User: The target is a PRC-barrel domain-containing protein from Nitrolancea hollandica Lb, and the binder is a nanobody.

Target sequence: MTPPELLMMARIRAGMDVCDSEGVKIGTVEKIYTAADYGVPPPRFAPVVVEPYLRVDSDGKQLFIPFGAISDVTDDCVVLTVIRDRIGEQWWDQKPSFLKG

Starting nanobody: EVQLVESGGGLVQAGDSLRLSCTASGRILRIYDMAWFRQAPGKEREFVSVIYLAVGVPDYADSVRGRFSISADSAKNTVYLQMNSLKPEDTAVYYCAVRALVLLYDTGGPRREVHWGQGTQVTVSS

This is the structural model for those sequences.
């Protein structure tokens, strides 16, 4: 699990297509946010792992998608866990305030 | 299975305060964030505030920044919205929402889901 997931995530690059769970392109990866891109340290009292994010250009709008919403990375696409009709309810159009850039 | 119970809405006068609360229950392994949205009659649902529980950081829509404050009690899976200096424009049904990792009864394992509450009415008279 961890090694296969780590290898999958390591393949993500800016410029890759992003697809919904049915393989329909919804956008393109613009930027990958890691722990170095966070504007605040994680709270000391919470047992949390900093989750990477993608910034995705989707028809001129920016979406901020957590890596936990990625089900697969193929040669063609970063594949999301939801169909495109459910993307609007995910609140990905709200940039998390802790991300720099 | 996952349920969100909202409370604290009501009728108040402009300038008053209200405090909303929302508790998530069910087979929840982790809550990533909890948020408030609102919908006025004839308008689309709009974002109000979110708290990102992994980092403990809040965020707000510009229309409420400085007047509203979001907080959470992670041990109780509860989020609060303190609404100060209320205006008639704040009149809406307020919805709680959660992004969480949940266990479903199927054999697919944990799943990241978005769940919405039923809403609580806030009415601010001038």
């Amino acid at each position: 699990m961890t090694p296969p997931e780590l290898l999958m995530m390591a393949r993500i690059r800016a410029g890759m297509d992003v697809c919904d769970s049915e393989g329909v392109k919804i956008g393109t990866v613009e930027k990958i946010y890691t722990a170095a891109d966070y504007g605040v340290p994680p709270p000391r009292f919470a047992p949390v792992v900093v989750e990477p994010y993608l910034r995705v250009d989707s028809d001129g709008k920016q979406l901020f998608i957590p890596f936990g919403a990625i089900s697969d990375v193929t040669d063609d696409c970063v594949v999301l866990t939801v169909i495109r009709d459910r993307i609007g309810e995910q609140w990905w159009d709200q940039k998390p305030s802790f991300l720099k850039g | 299975e996952v349920q969100l119970v909202e409370s604290g809405g009501g009728l108040v006068q402009a300038g008053d305060s209200l405090r909303l609360s929302c508790t998530a229950s069910g087979r929840i392994l982790r809550i990533y964030d909890m948020a408030w949205f609102r919908q006025a009659p004839g308008k689309e649902r709009e974002f109000v505030s979110v708290i990102y529980l992994a980092v403990g950081v809040p965020d707000y829509a510009d229309s409420v920044r400085g007047r509203f404050s979001i907080s959470a009690d992670s041990a109780k899976n509860t989020v609060y919205l303190q609404m100060n200096s209320l205006k008639p424009e704040d009149t809406a049904v307020y919805y709680c929402a959660v992004r969480a990792l949940v266990l479903l009864y199927d054999t697919g394992g944990p799943r990241r889901e978005v769940h919405w509450g039923q809403g609580t009415q806030v009415t601010v008279s001038s």

Where is the site?

Expert: It lies mostly on loops, around target residues 38–53, 66–68 and 88–98. Numbering is sequential along each chain, without an antibody scheme. All structures and outcomes here are computed, not measured. Each round edits the reference, meaning the best design so far.

User: Give a verdict on the binder edits Tyr52Phe/Pro58Arg: tighter, looser or the same?

Expert: Looser, by prediction. In CDR2, Tyr52 rests against target Pro96 and Phe98, while Pro58 grazes target Ser97. The variant has no reliable placement, so the missing hydroxyl and added charge cannot be judged separately.

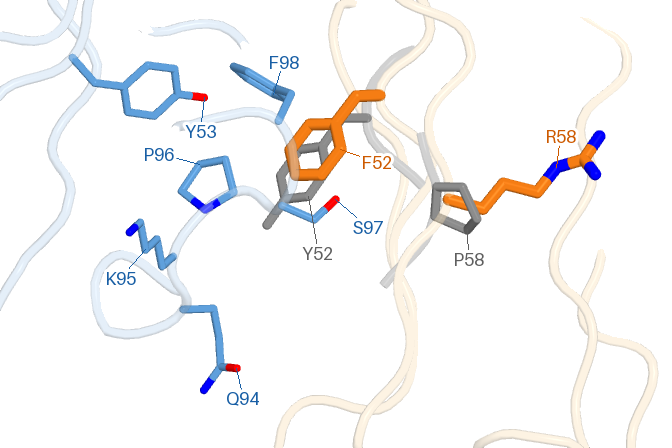
Tyr52Phe/Pro58Arg near target Pro96, Ser97 and Phe98, with old side chains gray, new ones orange and target residues blue. These views use one predicted model apiece and draw its polar contacts as dashes; the text counts only contacts that most of the models share.

User: Would Tyr32Leu/Gly56Thr disrupt binding?

Expert: Yes, predicted binding weakens. Tyr32 in CDR1 and Gly56 in CDR2 only brush target Glu51 and Pro43, respectively. Such light contacts don't explain why the variant's docking becomes uncertain.

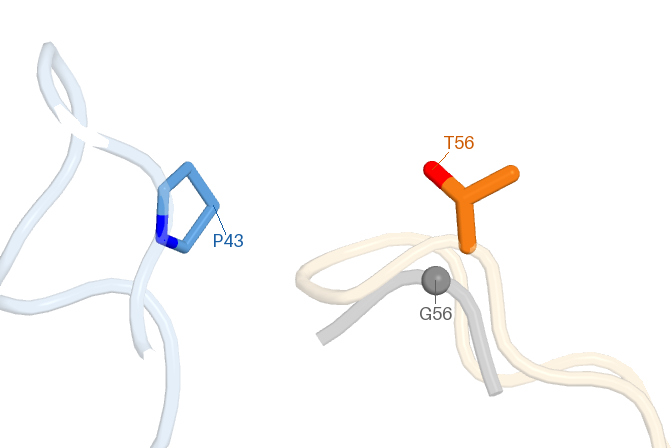
Gly56Thr beside target Pro43.

User: Is Tyr52His/Val114Thr a stronger or weaker binder than the reference?

Expert: Stronger in the model, so it becomes the reference. His52 keeps a ring against target Pro96 and Phe98. In CDR3, Thr114 preserves valine's contact with target Trp91 and adds a hydroxyl that hydrogen-bonds to target Gln90. Binder Asp59 also gains hydrogen bonds to target Ser97, and binder Arg99 to Trp91's backbone. Neither edit can take sole credit.

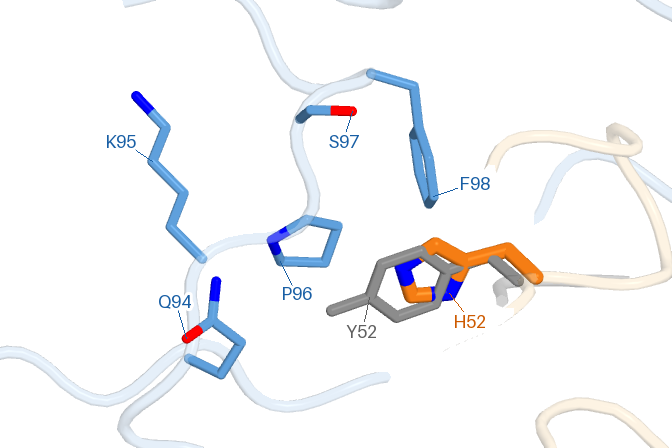
Tyr52His beside target Pro96 and Phe98.

User: How does Asp33Asn/Arg99Asp look for binding?

Expert: Very poor; predicted binding falls sharply, with no dependable pose. Asp33 in CDR1 merely skims target Trp91, but Arg99 in CDR3 lies against it and hydrogen-bonds to the target backbone at Gln90 and Trp91. Short, negative aspartate probably cannot do that work.

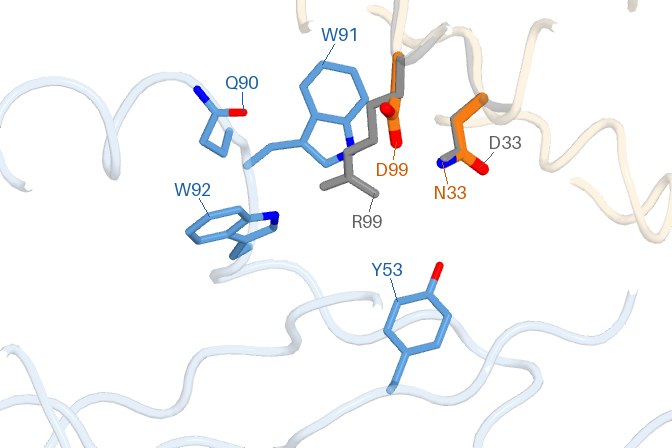
Asp33Asn/Arg99Asp superposed near target Gln90 and Trp91.

User: Tighter, looser or the same with Ala54Lys/Asp59Gln?

Expert: Looser, the model says. In CDR2, position 54 trades a faint contact with target Pro43 for one with Val49. Gln59 bonds to the target backbone at Lys95 and Ser97 but loses aspartate's bond to the serine side chain. Binder His52 also leaves target Pro96.

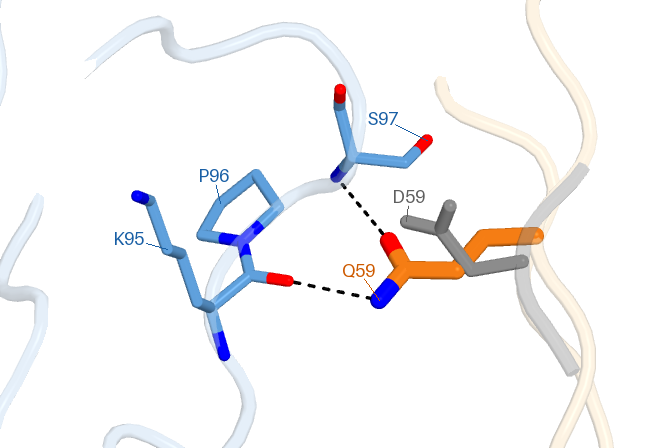
Asp59Gln beside target Lys95, Pro96 and Ser97.

User: Would Ala97Leu/Arg99Asn disrupt binding?

Expert: Yes, severely in the prediction, and no convincing complex forms. Both original CDR3 residues contact target Trp91. Leucine may crowd that ring, while asparagine lacks arginine's reach and charge.

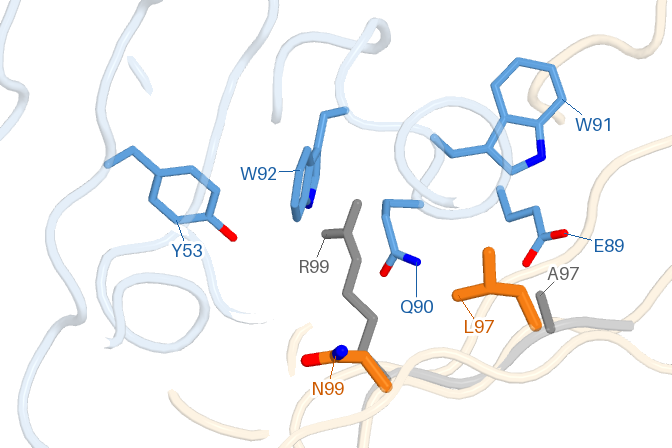
Ala97Leu/Arg99Asn near target Gln90 and Trp91.

User: Is Val55Ile/Val98Lys stronger or weaker?

Expert: Much weaker, as modelled, with no trustworthy placement. Val55 in CDR2 meets target Phe98, and Val98 in CDR3 grazes target Trp91. Either extra bulk or the new charge could be responsible.

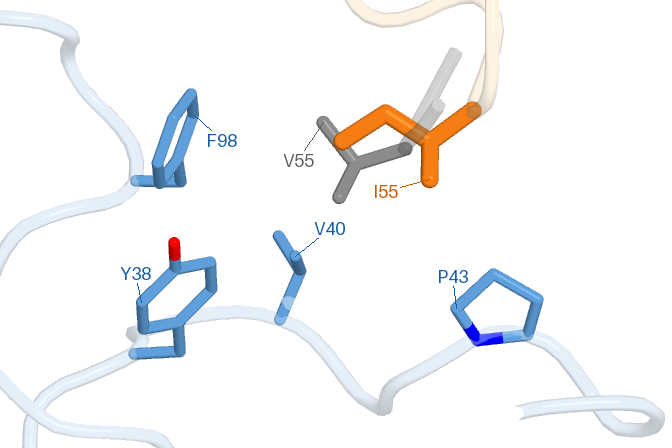
Val55Ile superposed near target Val40 and Phe98.

User: How does Arg30Gly/Arg99Asp look?

Expert: Very poor; computed binding drops steeply and the pose is unresolved. Arg30 in CDR1 has no consistent target contact to lose. Suspicion falls on removing Arg99 from target Trp91 again, though that edit isn't isolated.

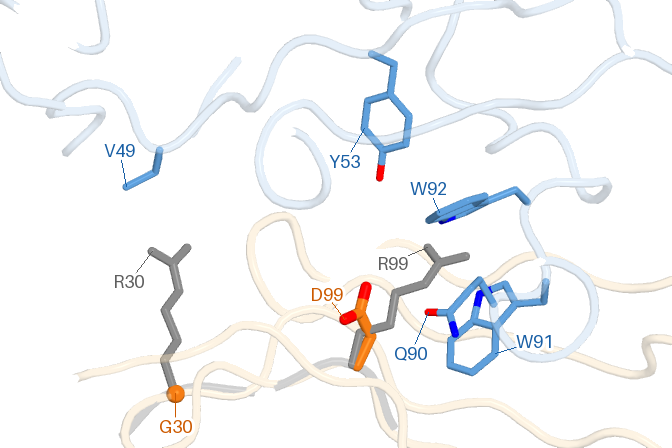
Arg30Gly/Arg99Asp superposed near target Val49, Gln90 and Trp91.

User: What is the verdict on Asp59Arg?

Expert: Far looser, by prediction. Asp59 hydrogen-bonds to both the backbone and side chain of target Ser97, whereas the arginine variant finds no reliable pose. A long, positive side chain probably fits badly here, near target Lys95.

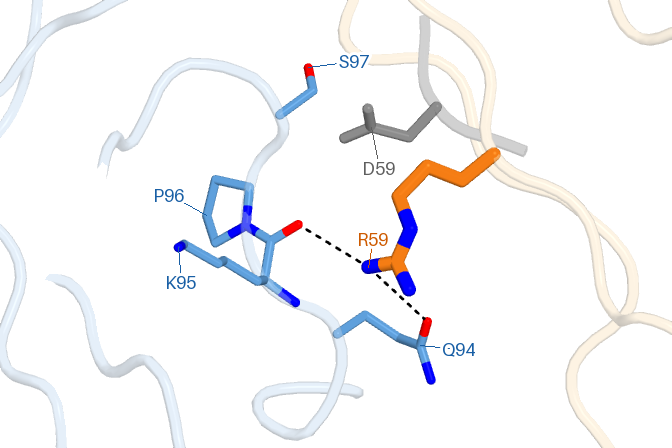
Asp59Arg near target Lys95 and Ser97.

User: Would Pro58Arg/Val98Leu disrupt binding?

Expert: No, predicted binding is about the same, and the reference stays. Both positions give up marginal contacts, with target Ser97 and Trp91 respectively. Binder His52 loses target Pro96, and binder Asp59 loses its hydrogen bonds to Ser97, which suggests those bonds are not indispensable.

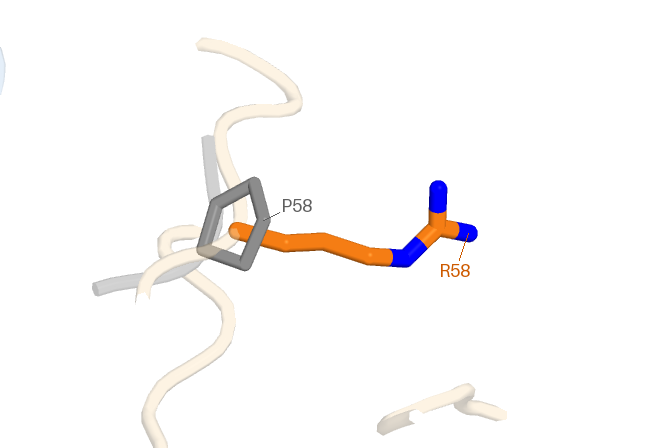
Pro58Arg, with no target residue close enough to draw.

User: Is Val57Glu stronger or weaker?

Expert: Far weaker in the model, with no credible docking. Val57 in CDR2 sits against target Val40, and a carboxylate probably pays heavily for shedding water in that nonpolar setting.

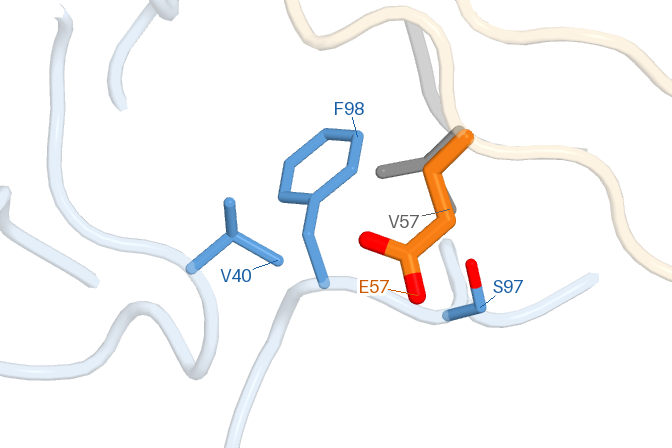
Val57Glu near target Val40 and Phe98.

User: How does Arg30Ser look?

Expert: Poor; predicted binding declines. Neither side chain holds a lasting contact with the target, so the contacts leave this unexplained.

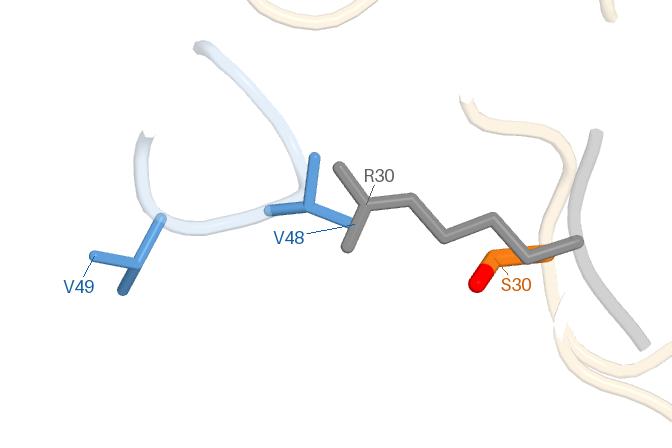
Arg30Ser near target Val48 and Val49.

User: Tighter, looser or the same with His52Leu/Arg99Val?

Expert: Much looser, as computed, with no dependable pose. The pair removes both the ring facing target Pro96 and Phe98 and the arginine bonding to the target backbone at Gln90 and Trp91. Either loss could matter.

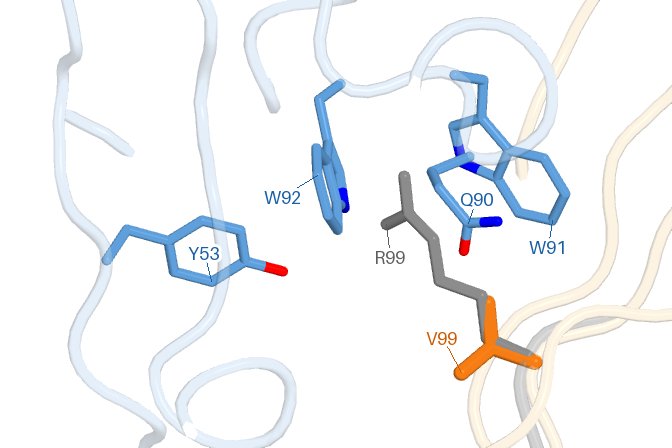
Arg99Val superposed near target Gln90 and Trp91.

User: Would His52Tyr/Arg112Thr disrupt binding?

Expert: No, it enhances predicted binding and becomes the reference. The restored Tyr52 contacts target Pro96 and Phe98, as histidine does. In CDR3, Thr112 gives up arginine's salt bridge with target Glu51 and only brushes target Gly68. Binder Arg99 takes over the bridge and meets target Pro66, dropping its backbone bonds. Target Trp91 gains binder Asp33 as a neighbor and loses binder Trp116. The rearrangement may explain the gain, but the edits aren't separated.

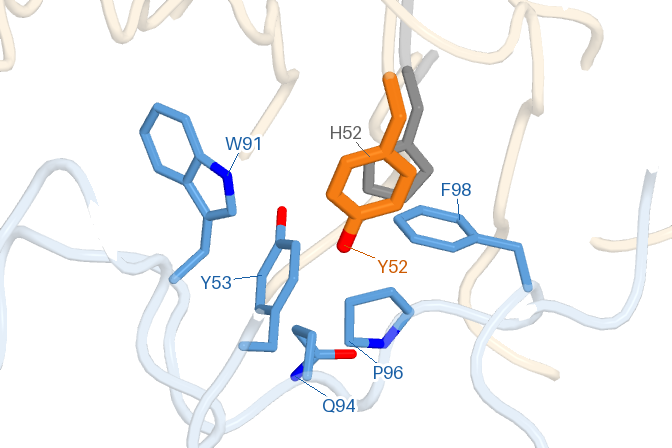
His52Tyr beside target Pro96 and Phe98.

User: Is Arg30Tyr stronger or weaker?

Expert: Stronger, by prediction, and it is carried forward. In the reference, Arg30 now reaches target Val48. Tyrosine keeps that contact, and its ring plausibly suits a nonpolar partner better. Binder Tyr32 also settles against target Glu51.

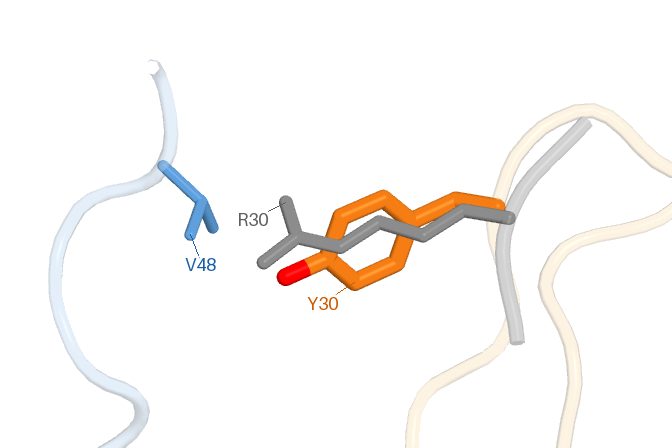
Arg30Tyr beside target Val48.

User: How does Val50Leu/Tyr52Glu look?

Expert: Very poor; modelled binding falls sharply and the nanobody docks differently. In CDR2, position 50 exchanges target Trp91 for a glancing contact with Gln94, and position 52 leaves target Pro96 and Phe98 for Ser97. Glutamate is probably a poor substitute for a ring there, though leucine may contribute.

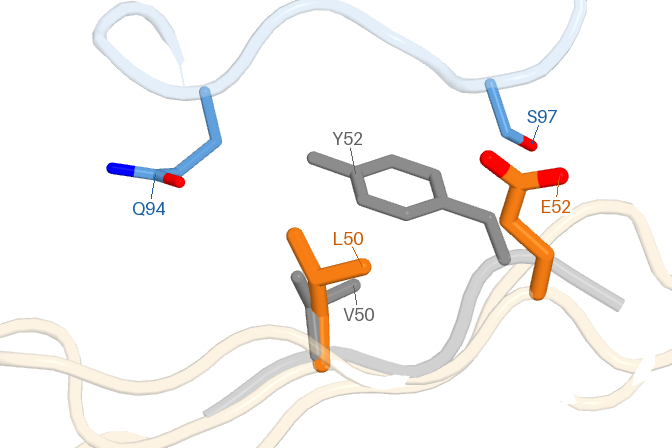
Val50Leu/Tyr52Glu near target Gln94 and Ser97, with the old binder superposed.

User: What is the verdict on Tyr30Val/Pro58Ala?

Expert: Tighter, as predicted, making this the reference. Val30 still meets target Val48, so a ring seems unnecessary there. Ala58 loses proline's faint contact with target Ser97. Binder Ala54 joins in against Val48, while binder Tyr32 leaves target Glu51. Either edit could drive the gain.

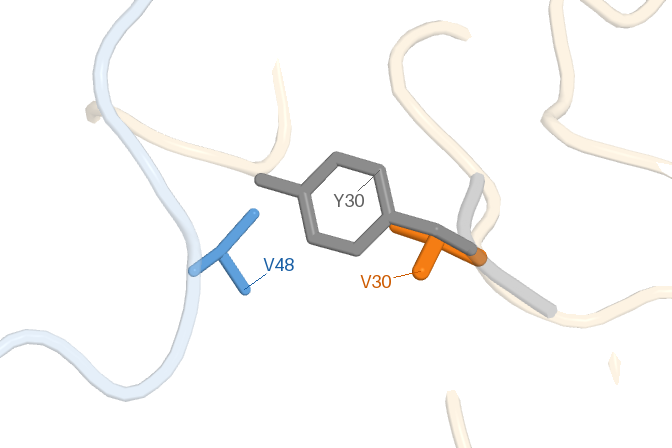
Tyr30Val beside target Val48.

User: Would Ala54Trp/Val57Ile disrupt binding?

Expert: Yes, predicted binding suffers greatly. Trp54 keeps alanine's contact with target Val50 but swaps Val48 for Tyr38 and Phe98. Ile57 retains target Phe98 and adds Val40, while binder Val55 loses target Val50. Despite the new contacts, the extra bulk may spoil CDR2's fit.

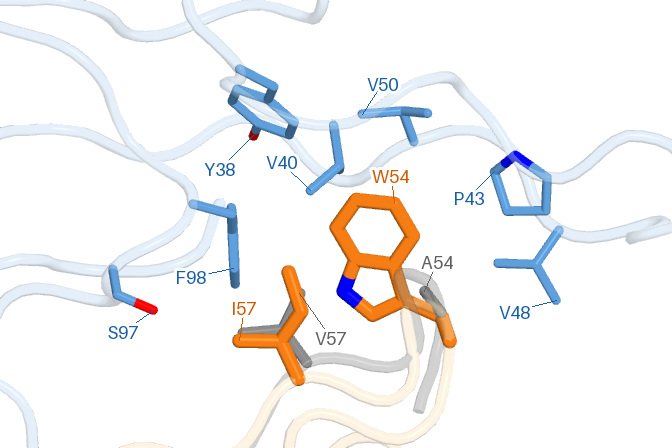
Ala54Trp/Val57Ile among target Tyr38, Val40, Val48, Val50 and Phe98.

User: Which design is best overall?

Expert: The Tyr30Val/Pro58Ala variant, which differs from the start by Arg30Val/Pro58Ala/Arg112Thr/Val114Thr. Its predicted binding is far better, and its interface is modelled with confidence.

Final sequence: EVQLVESGGGLVQAGDSLRLSCTASGRILVIYDMAWFRQAPGKEREFVSVIYLAVGVADYADSVRGRFSISADSAKNTVYLQMNSLKPEDTAVYYCAVRALVLLYDTGGPRTETHWGQGTQVTVSS

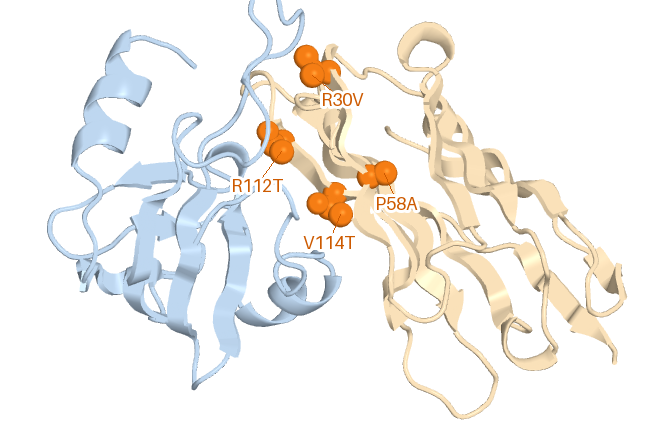
The final complex, target pale blue and binder pale orange, with side chains that differ from the start as orange spheres.

User: What does this target want from a binder?

Expert: The predictions favor enclosing target Trp91 with binder Asp33, Ala35, Phe37, Val50, Ala97, Arg99 and Thr114. Arg99 also pairs with target Glu51, and every variant replacing it fares far worse, though always alongside another edit. Thr114 offers a hydroxyl to target Gln90, while framework Phe47 and Trp116 meet target Gln94 and Glu89.

The nonpolar target surface of Val40, Val48, Val50 and Phe98 appears to suit compact, hydrophobic side chains at binder positions 30, 54, 55 and 57. The models also favor tyrosine or histidine at binder position 52, against target Pro96 and Phe98, and aspartate at 59, beside target Ser97. They argue most directly against glutamate at 57, arginine at 59 and serine at 30, and more tentatively against added bulk at 54, 55 or 97.